Side-chain replacements in a minibinder against Pcc1

The target was Pcc1, a small protein from Nitrososphaerota archaea that is annotated as a transcription factor. Its site combined an N-terminal strand and loop, a second strand leading into another loop, and a long helix bearing both nonpolar and charged side chains.

Target sequence: MDVPFSSSAEAKAVVKALIPDNVNFPKGLSMRIFSKGATLAIQLTGKNVPAATVLSTLDEVLEHISISKKVMAD

The binder was a 76-residue design that faced this site with two helices.

Starting sequence: SLEELLAELKEIEKMTERFLRDAKEMVETFLKEQKEEGGEDGEEEEEEKRMIDGFLERAKQIYLEKQLLNLAEKNS

Modelled complex:
């Protein structure tokens, strides 16, 4: 899943904010989060993970992306 | 300038549609792979589709809100 941003600097900043232990991954589910230019990429891997659990985890990741924008009102 | 602002709004709309399409494809592909290993068809498929649609709606709101806030701060 690719999350486009308006600049590569923004994408890199968001990735740095997320990579620390800010997201709890359920047992059996892994995510890889990295920047590709101005795009934040999310890759899922896992086995025997219920759909509700996967989607809830993705919701949490997106919430963290929204919070970690760093472009809070200056 | 107003012309630059409108161009950025168009870009945000374009990025939003790309984001949602990619998010849907990833989720559907991931869940499909798990089903092929031991999956069965049934009523869970309809519930799963509703959950995916709900997720995509929330993802759209989160993504749009973030991009619009960034744009608004740029103009303040």
């Amino acid at each position: 899943m690719d999350v486009p941003f308006s600049s590569s600097a923004e994408a890199k900043a968001v990735v740095k904010a997320l990579i620390p232990d800010n997201v709890n991954f359920p047992k059996g589910l892994s995510m890889r989060i990295f920047s590709k230019g101005a795009t934040l990429a999310i890759q899922l891997t896992g086995k025997n993970v219920p759909a509700a659990t996967v989607l809830s985890t993705l919701d949490e990741v997106l919430e963290h992306i929204s919070i970690s924008k760093k472009v809070m009102a200056d | 300038s107003l012309e630059e602002l409108l161009a950025e709004l168009k870009e945000i709309e374009k990025m939003t549609e790309r984001f949602l399409r990619d998010a849907k494809e990833m989720v559907e592909t991931f869940l499909k792979e798990q089903k092929e290993e031991g999956g069965e068809d049934g009523e869970e498929e309809e519930e799963e589709k509703r959950m995916i649609d709900g997720f995509l709606e929330r993802a759209k709101q989160i993504y749009l809100e973030k991009q619009l806030l960034n744009l608004a701060e740029k103009n303040s």

Every structure described here, and every gain, loss or neutral effect, was a computational estimate and not a measurement. In each round, replacements were made in the best design so far, called the reference, and the variant was compared with it.

Round 1 tried D22Y/Q34L/N70F, and the prediction was strongly unfavorable. In the starting binder, Asp22 hydrogen-bonded to the backbone of target Asp2, Gln34 to the backbone of target Asn48 and Val49, and Asn70 to target Glu10. The variant could not be placed on the target with confidence, so its contacts were unknown. Leucine and phenylalanine side chains cannot make such bonds, which suggested a cause without singling out one replacement.

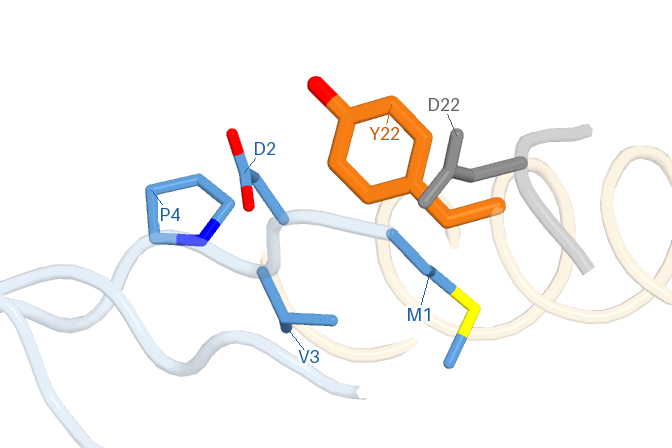
D22Y beside target Met1, Asp2, Val3 and Pro4, with the old side chain in gray, the new one in orange and target residues in blue. Dashes in these pictures mark polar contacts in a single prediction; only those that persist from model to model count as bonds in the text.

In round 2, the model estimated that D22V/F30I greatly diminished binding. Binder Phe30 had rested against target Leu29, Leu44, Thr45, Gly46 and Val54, where the strands met the helix. Isoleucine offers less reach than that ring, and valine lacks the hydrogen-bonding group of binder Asp22. No reliable bound arrangement emerged to show which difference mattered.

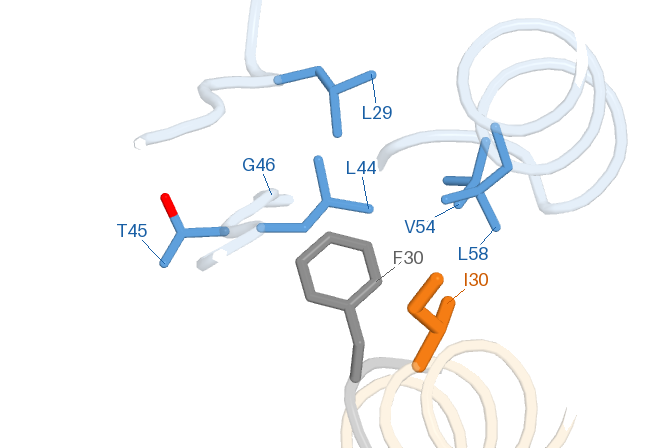
F30I among target Leu29, Leu44, Thr45, Gly46, Val54 and Leu58.

The A23V/F55I variant of round 3 lost much predicted strength against the reference. Binder Ala23 had touched target Met1, while binder Phe55 lay along target Leu55, Leu58, Asp59 and Leu62. The new placement was again uncertain. Valine and isoleucine branch close to the backbone, which helices tolerate less well, so both helix stability and packing may have suffered.

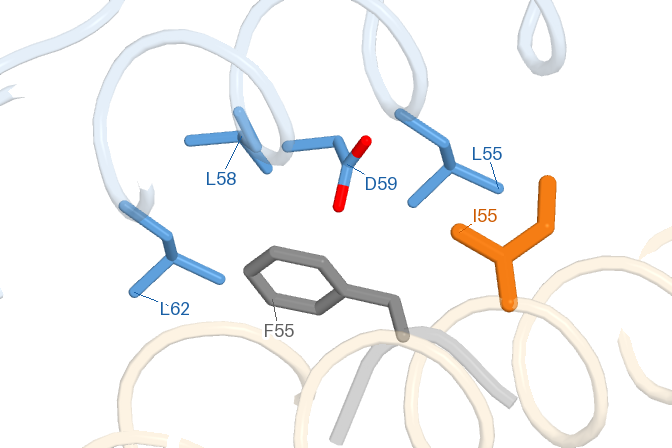
F55I opposite target Leu55, Leu58, Asp59 and Leu62.

Round 4, D22M/L69E, amounted to a predicted downgrade. Methionine removed the negative charge that binder Asp22 held near target Asp2, but also its ability to bond to that residue's backbone. Binder Leu69 had only grazed target Lys69. A glutamate might pair with that lysine, but the modelled complex was too doubtful to tell. The starting design remained the reference.

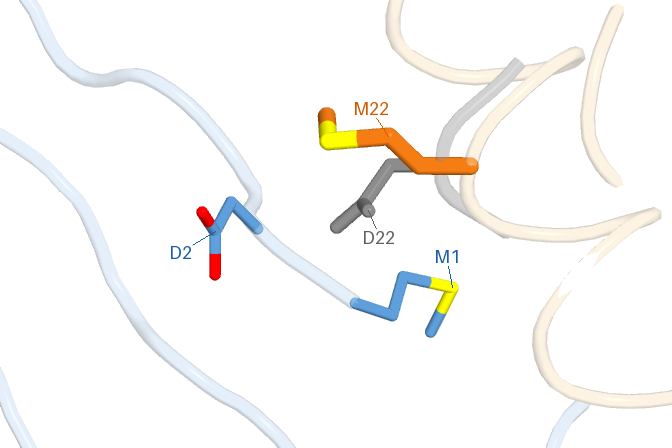
D22M next to target Met1 and Asp2.

In round 5, predicted affinity following M15L/L31F/K66I turned out much higher. Binder Leu31 had reached only target Ala51, whereas Phe31 also covered target Val54 and Leu55. Binder Lys66 had contacted target Phe5, Ile65 and Lys69. Its successor, Ile66, gave up target Ile65, including a backbone hydrogen bond, and picked up target Val3. Binder Leu15 lost the contact that methionine had made with target Pro4.

Nearby, binder Glu65 gained a hydrogen bond to target Ser66 and a salt bridge to target Lys70, while binder Phe19 and Ala23 lost some packing. Fuller burial of nonpolar surface at binder positions 31 and 66 was a plausible explanation, although neither was tested alone. All three replacements were carried forward.

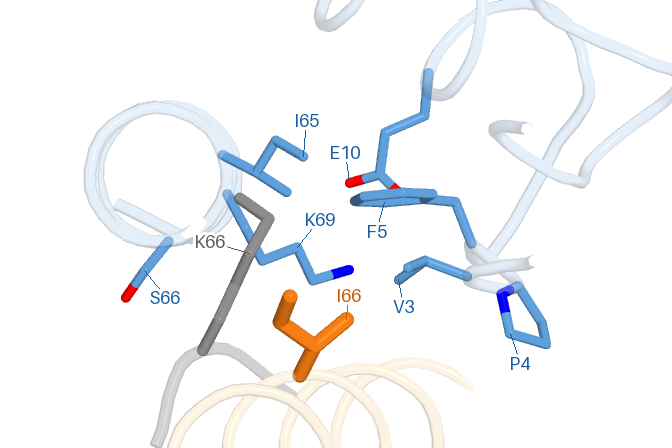
K66I with surrounding target residues, including Val3, Phe5, Ile65 and Lys69.

Round 6 tried G38N/Y63F, and the prediction was favorable. Binder Gly38 had made no lasting contact, but Asn38 hydrogen-bonded to Asn48 in the target's loop. Binder Phe63 sat against target Val3 and Pro4, as tyrosine had. The tyrosine's original bond to the Pro4 backbone was already absent from the reference, so dropping its hydroxyl probably cost little. Binder Ala23 also regained contact with target Met1, and this variant became the reference.

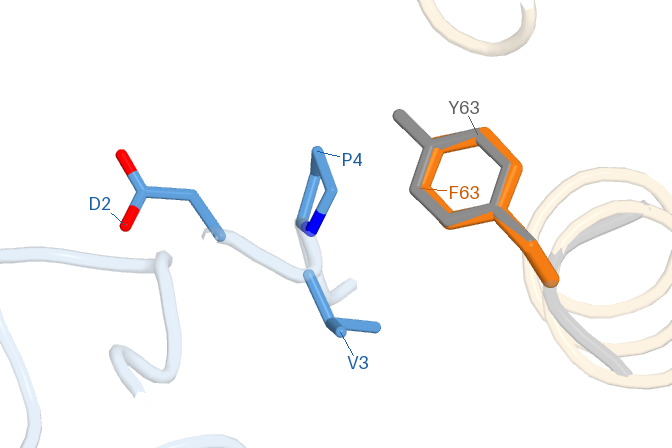
Y63F beside target Asp2, Val3 and Pro4.

In round 7, the model estimated that Q34I/E73H sharply diminished binding. Binder Gln34 had nestled against target Asn48 and Val49 and bonded to their backbone, whereas isoleucine merely brushed Val49. Binder Glu73 had made a hydrogen bond to target Ser6 and a salt bridge to target Lys69, and histidine kept neither. Losing polar attachments at both ends of the site apparently outweighed any relief from removing a negative charge near target Glu10.

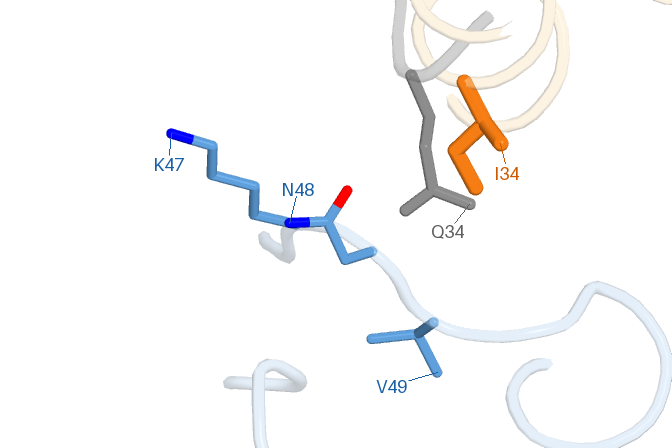
Q34I at the target loop of Lys47, Asn48 and Val49.

The F19V/N70M variant of round 8 lost predicted strength against the reference. Binder Phe19 had leaned on target Met1, which the smaller valine hardly reached. By this stage binder Asn70 was hydrogen-bonding to the backbone of target Pro4 and Ser6, and to the side chains of target Ser6 and Lys69. Methionine lay against target Phe5 and Ser6 without those bonds, probably a poor trade beside a loop with exposed polar groups.

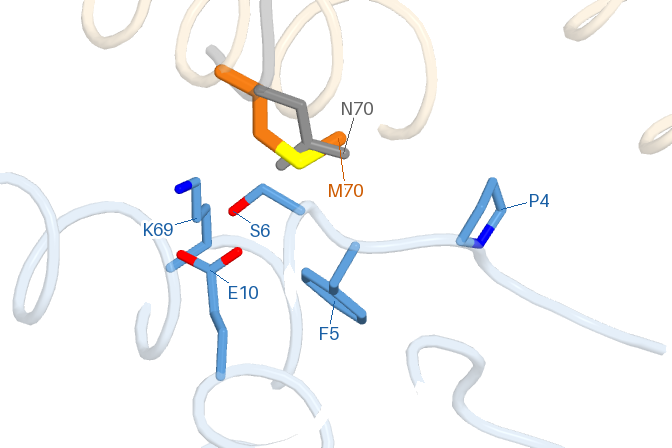
N70M near target Pro4, Phe5, Ser6, Glu10 and Lys69.

Round 9, D22A/F30I/E37N, was roughly neutral for predicted binding. Binder Ala22 touched target Met1 as aspartate had, and binder Ile30 kept the ring's contacts with target Leu44, Thr45, Gly46 and Val54. Binder position 37 lost only a marginal contact with target Lys47. F30I had also been part of the large loss in round 2, so its effect may have depended on context, or D22V may have caused that loss. The reference stayed unchanged.

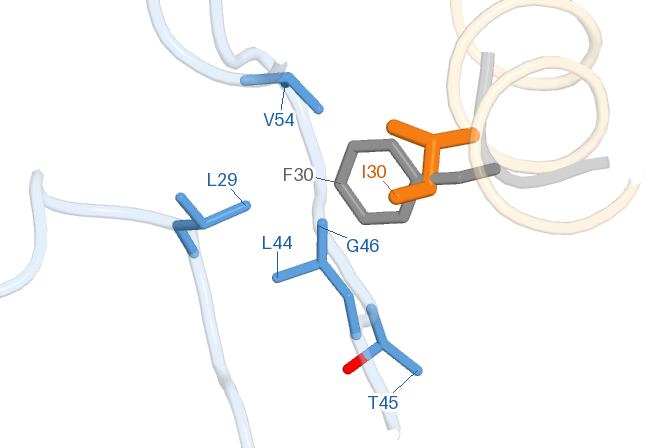
F30I facing target Leu29, Leu44, Thr45, Gly46 and Val54.

In round 10, computed affinity following I52F/F63Y/N70E turned out much lower. Binder position 52 still only skimmed target Leu55, and binder Tyr63 kept the same partners as phenylalanine. Binder Glu70 retained bonds to target Ser6 and formed a salt bridge with target Lys69, but lost the bond to the target's Pro4 backbone and brought a like charge near target Glu10. Unlike asparagine, glutamate cannot donate a hydrogen bond to a backbone carbonyl, which may have contributed. Binder Glu73 also lost its bond to target Ser6.

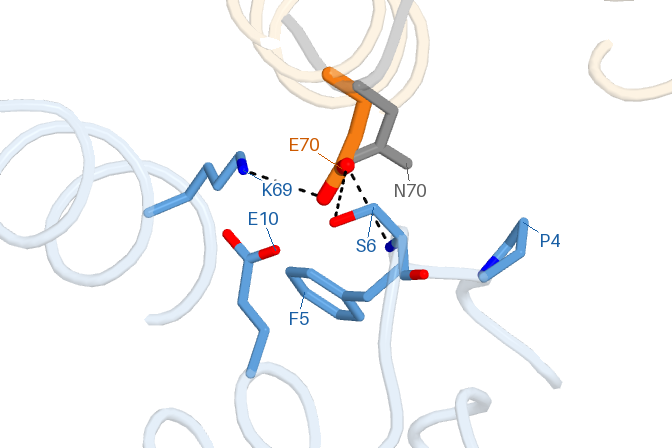
N70E beside target Pro4, Phe5, Ser6, Glu10 and Lys69.

Round 11 tried Q34L/I52W/L69Q, and the prediction was strongly unfavorable. Binder Trp52 made fuller contact with target Leu55 than isoleucine had, and binder Gln69 stayed against target Lys69. Binder Leu34, however, lost the bonds to the backbone of target Asn48 and Val49 and scarcely touched target Ala51. Binder Glu65 also lost its bond to target Ser66. As in rounds 1 and 7, a nonpolar residue at binder position 34 accompanied a large loss, suggesting that the glutamine's amide mattered, though it was never changed alone.

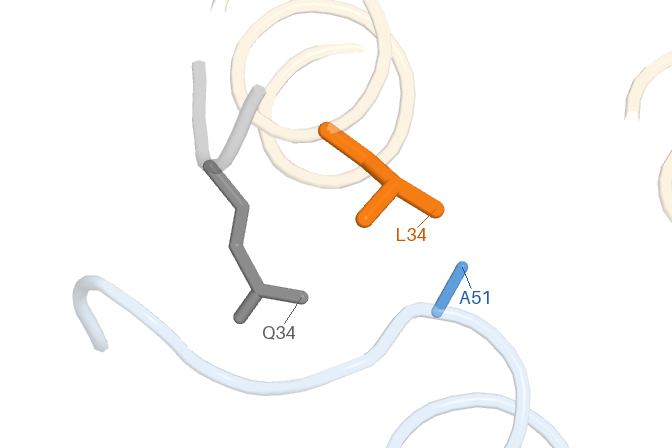
Q34L near target Ala51, with the old binder superimposed on the new pose.

In round 12, the model estimated that M26F/F30L/F55K diminished binding. At binder position 26, phenylalanine kept target Leu44 but exchanged target Met1 and Leu58 for Thr45 and Val54. Binder Leu30 no longer reached target Leu44 or Thr45. Binder Lys55 hydrogen-bonded to target Ser56 but left target Leu58 and Leu62, and binder Phe31 lost target Val54 and Leu55. The new contacts probably could not make up for the disturbed nonpolar center of the interface.

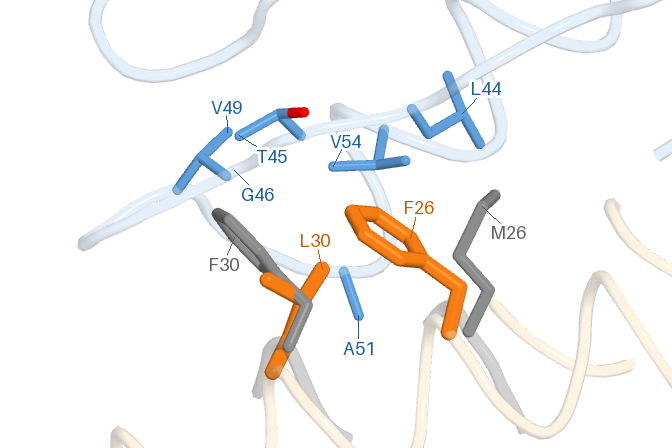
F30L and M26F near target Leu44, Thr45, Gly46, Ala51 and Val54, with the old binder superimposed on the new pose.

The F19D/F30Y variant of round 13 lost modelled strength against the reference. Binder Asp19 touched target Pro4 in place of Met1, while binder Tyr30 preserved the partners of phenylalanine. Binder Gln34 shifted a backbone bond from target Val49 to Gly46, and binder Asp22 again bonded to target Asp2, close to its like charge. Together with round 8, this hinted that a large nonpolar side chain at binder position 19 suited target Met1.

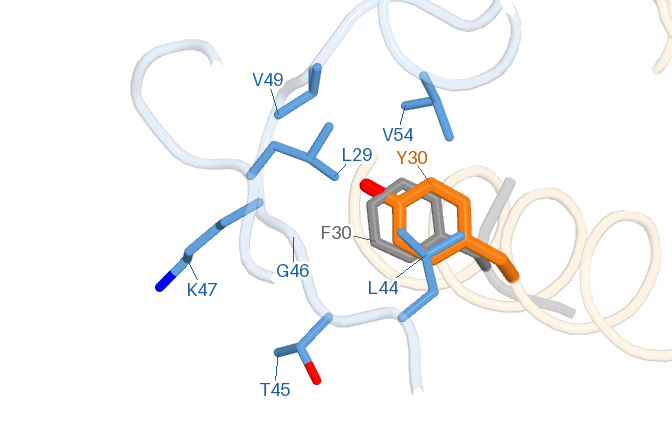
F30Y among target residues including Leu44, Thr45, Gly46, Val49 and Val54.

Round 14, E4K/K24R, amounted to a predicted upgrade. Neither binder position made a persistent contact with the target before or after, so the interface contacts did not explain the result. An effect on the binder's own fold or charge distribution was possible. Both replacements entered the reference.

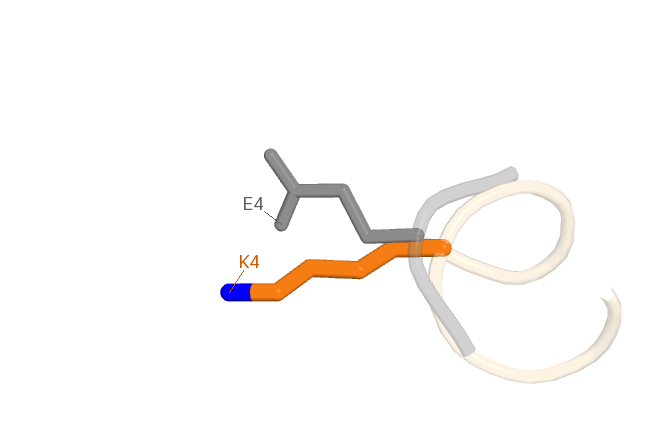
E4K on the binder, with no target residue near enough to be drawn.

In round 15, predicted affinity following E48K/F63L/E73D turned out lower. Binder Lys48 settled more fully against target Ala51 than glutamate had, and binder Asp73 kept the interactions with target Ser6 and Lys69. Binder Leu63, though, only grazed target Val3 and Pro4, which the aromatic ring had covered, and binder Asn38 lost its bond to target Asn48. Those losses seemed the likelier causes.

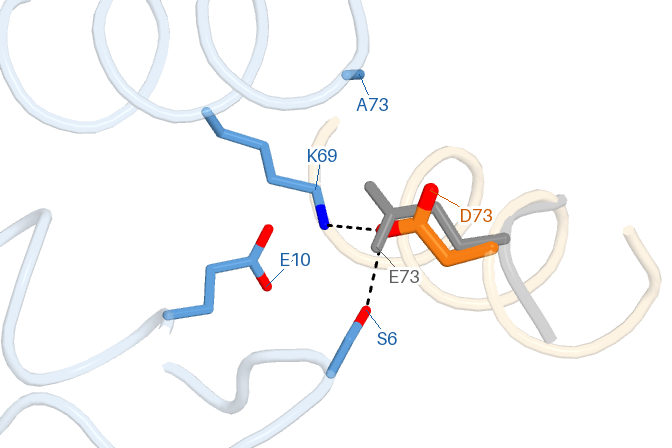
E73D beside target Ser6, Glu10, Lys69 and Ala73.

Round 16 tried E65N/N70E, and the prediction was unfavorable. The shorter, uncharged Asn65 of the binder gave up both the hydrogen bond to target Ser66 and the salt bridge to target Lys70. As in round 10, binder Glu70 paired with target Lys69 but sat near target Glu10 and lacked the bond to the target's Pro4 backbone. Either replacement could have been responsible, and neither was kept.

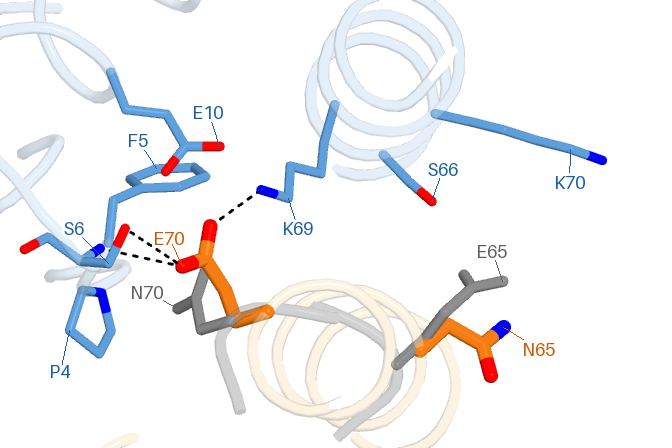
N70E and E65N with target Pro4, Phe5, Ser6, Glu10, Ser66, Lys69 and Lys70.

The best design overall was the reference set in round 14. It carried E4K/M15L/K24R/L31F/G38N/Y63F/K66I, had a confidently modelled interface, and was predicted to be far better than the start.

Final sequence: SLEKLLAELKEIEKLTERFLRDAREMVETFFKEQKEENGEDGEEEEEEKRMIDGFLERAKQIFLEIQLLNLAEKNS

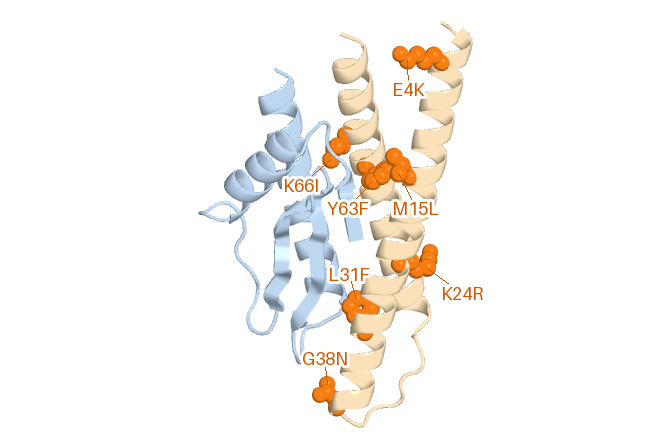
The whole final complex, with the target in pale blue, the binder in pale orange and the side chains that differ from the start as orange spheres.

Taken together, the predictions favored a broad nonpolar center on the binder. Met26, Phe30, Phe31 and Phe55 covered the surface around target Leu44, Val54, Leu55, Leu58 and Leu62, with isoleucine tolerated at binder position 30 in one setting. Toward the target's N-terminus, they favored phenylalanines at binder positions 19 and 63 and isoleucine at 66. Around this center they favored polar side chains matched to their partners: binder Gln34 and Asn38 at the target's Asn48 loop, binder Asn70 at target Pro4 and Ser6, and acidic residues at binder positions 65 and 73 opposite target Lys70 and Lys69, respectively.

The predictions disfavored binders with a nonpolar residue at 34, a nonpolar or acidic one at 70, or no aromatic ring at 19, 55 or 63. Because replacements always came in groups, each of these preferences remained an inference, best supported where different variants pointed the same way, as they did for keeping the binder's amides at 34 and 70.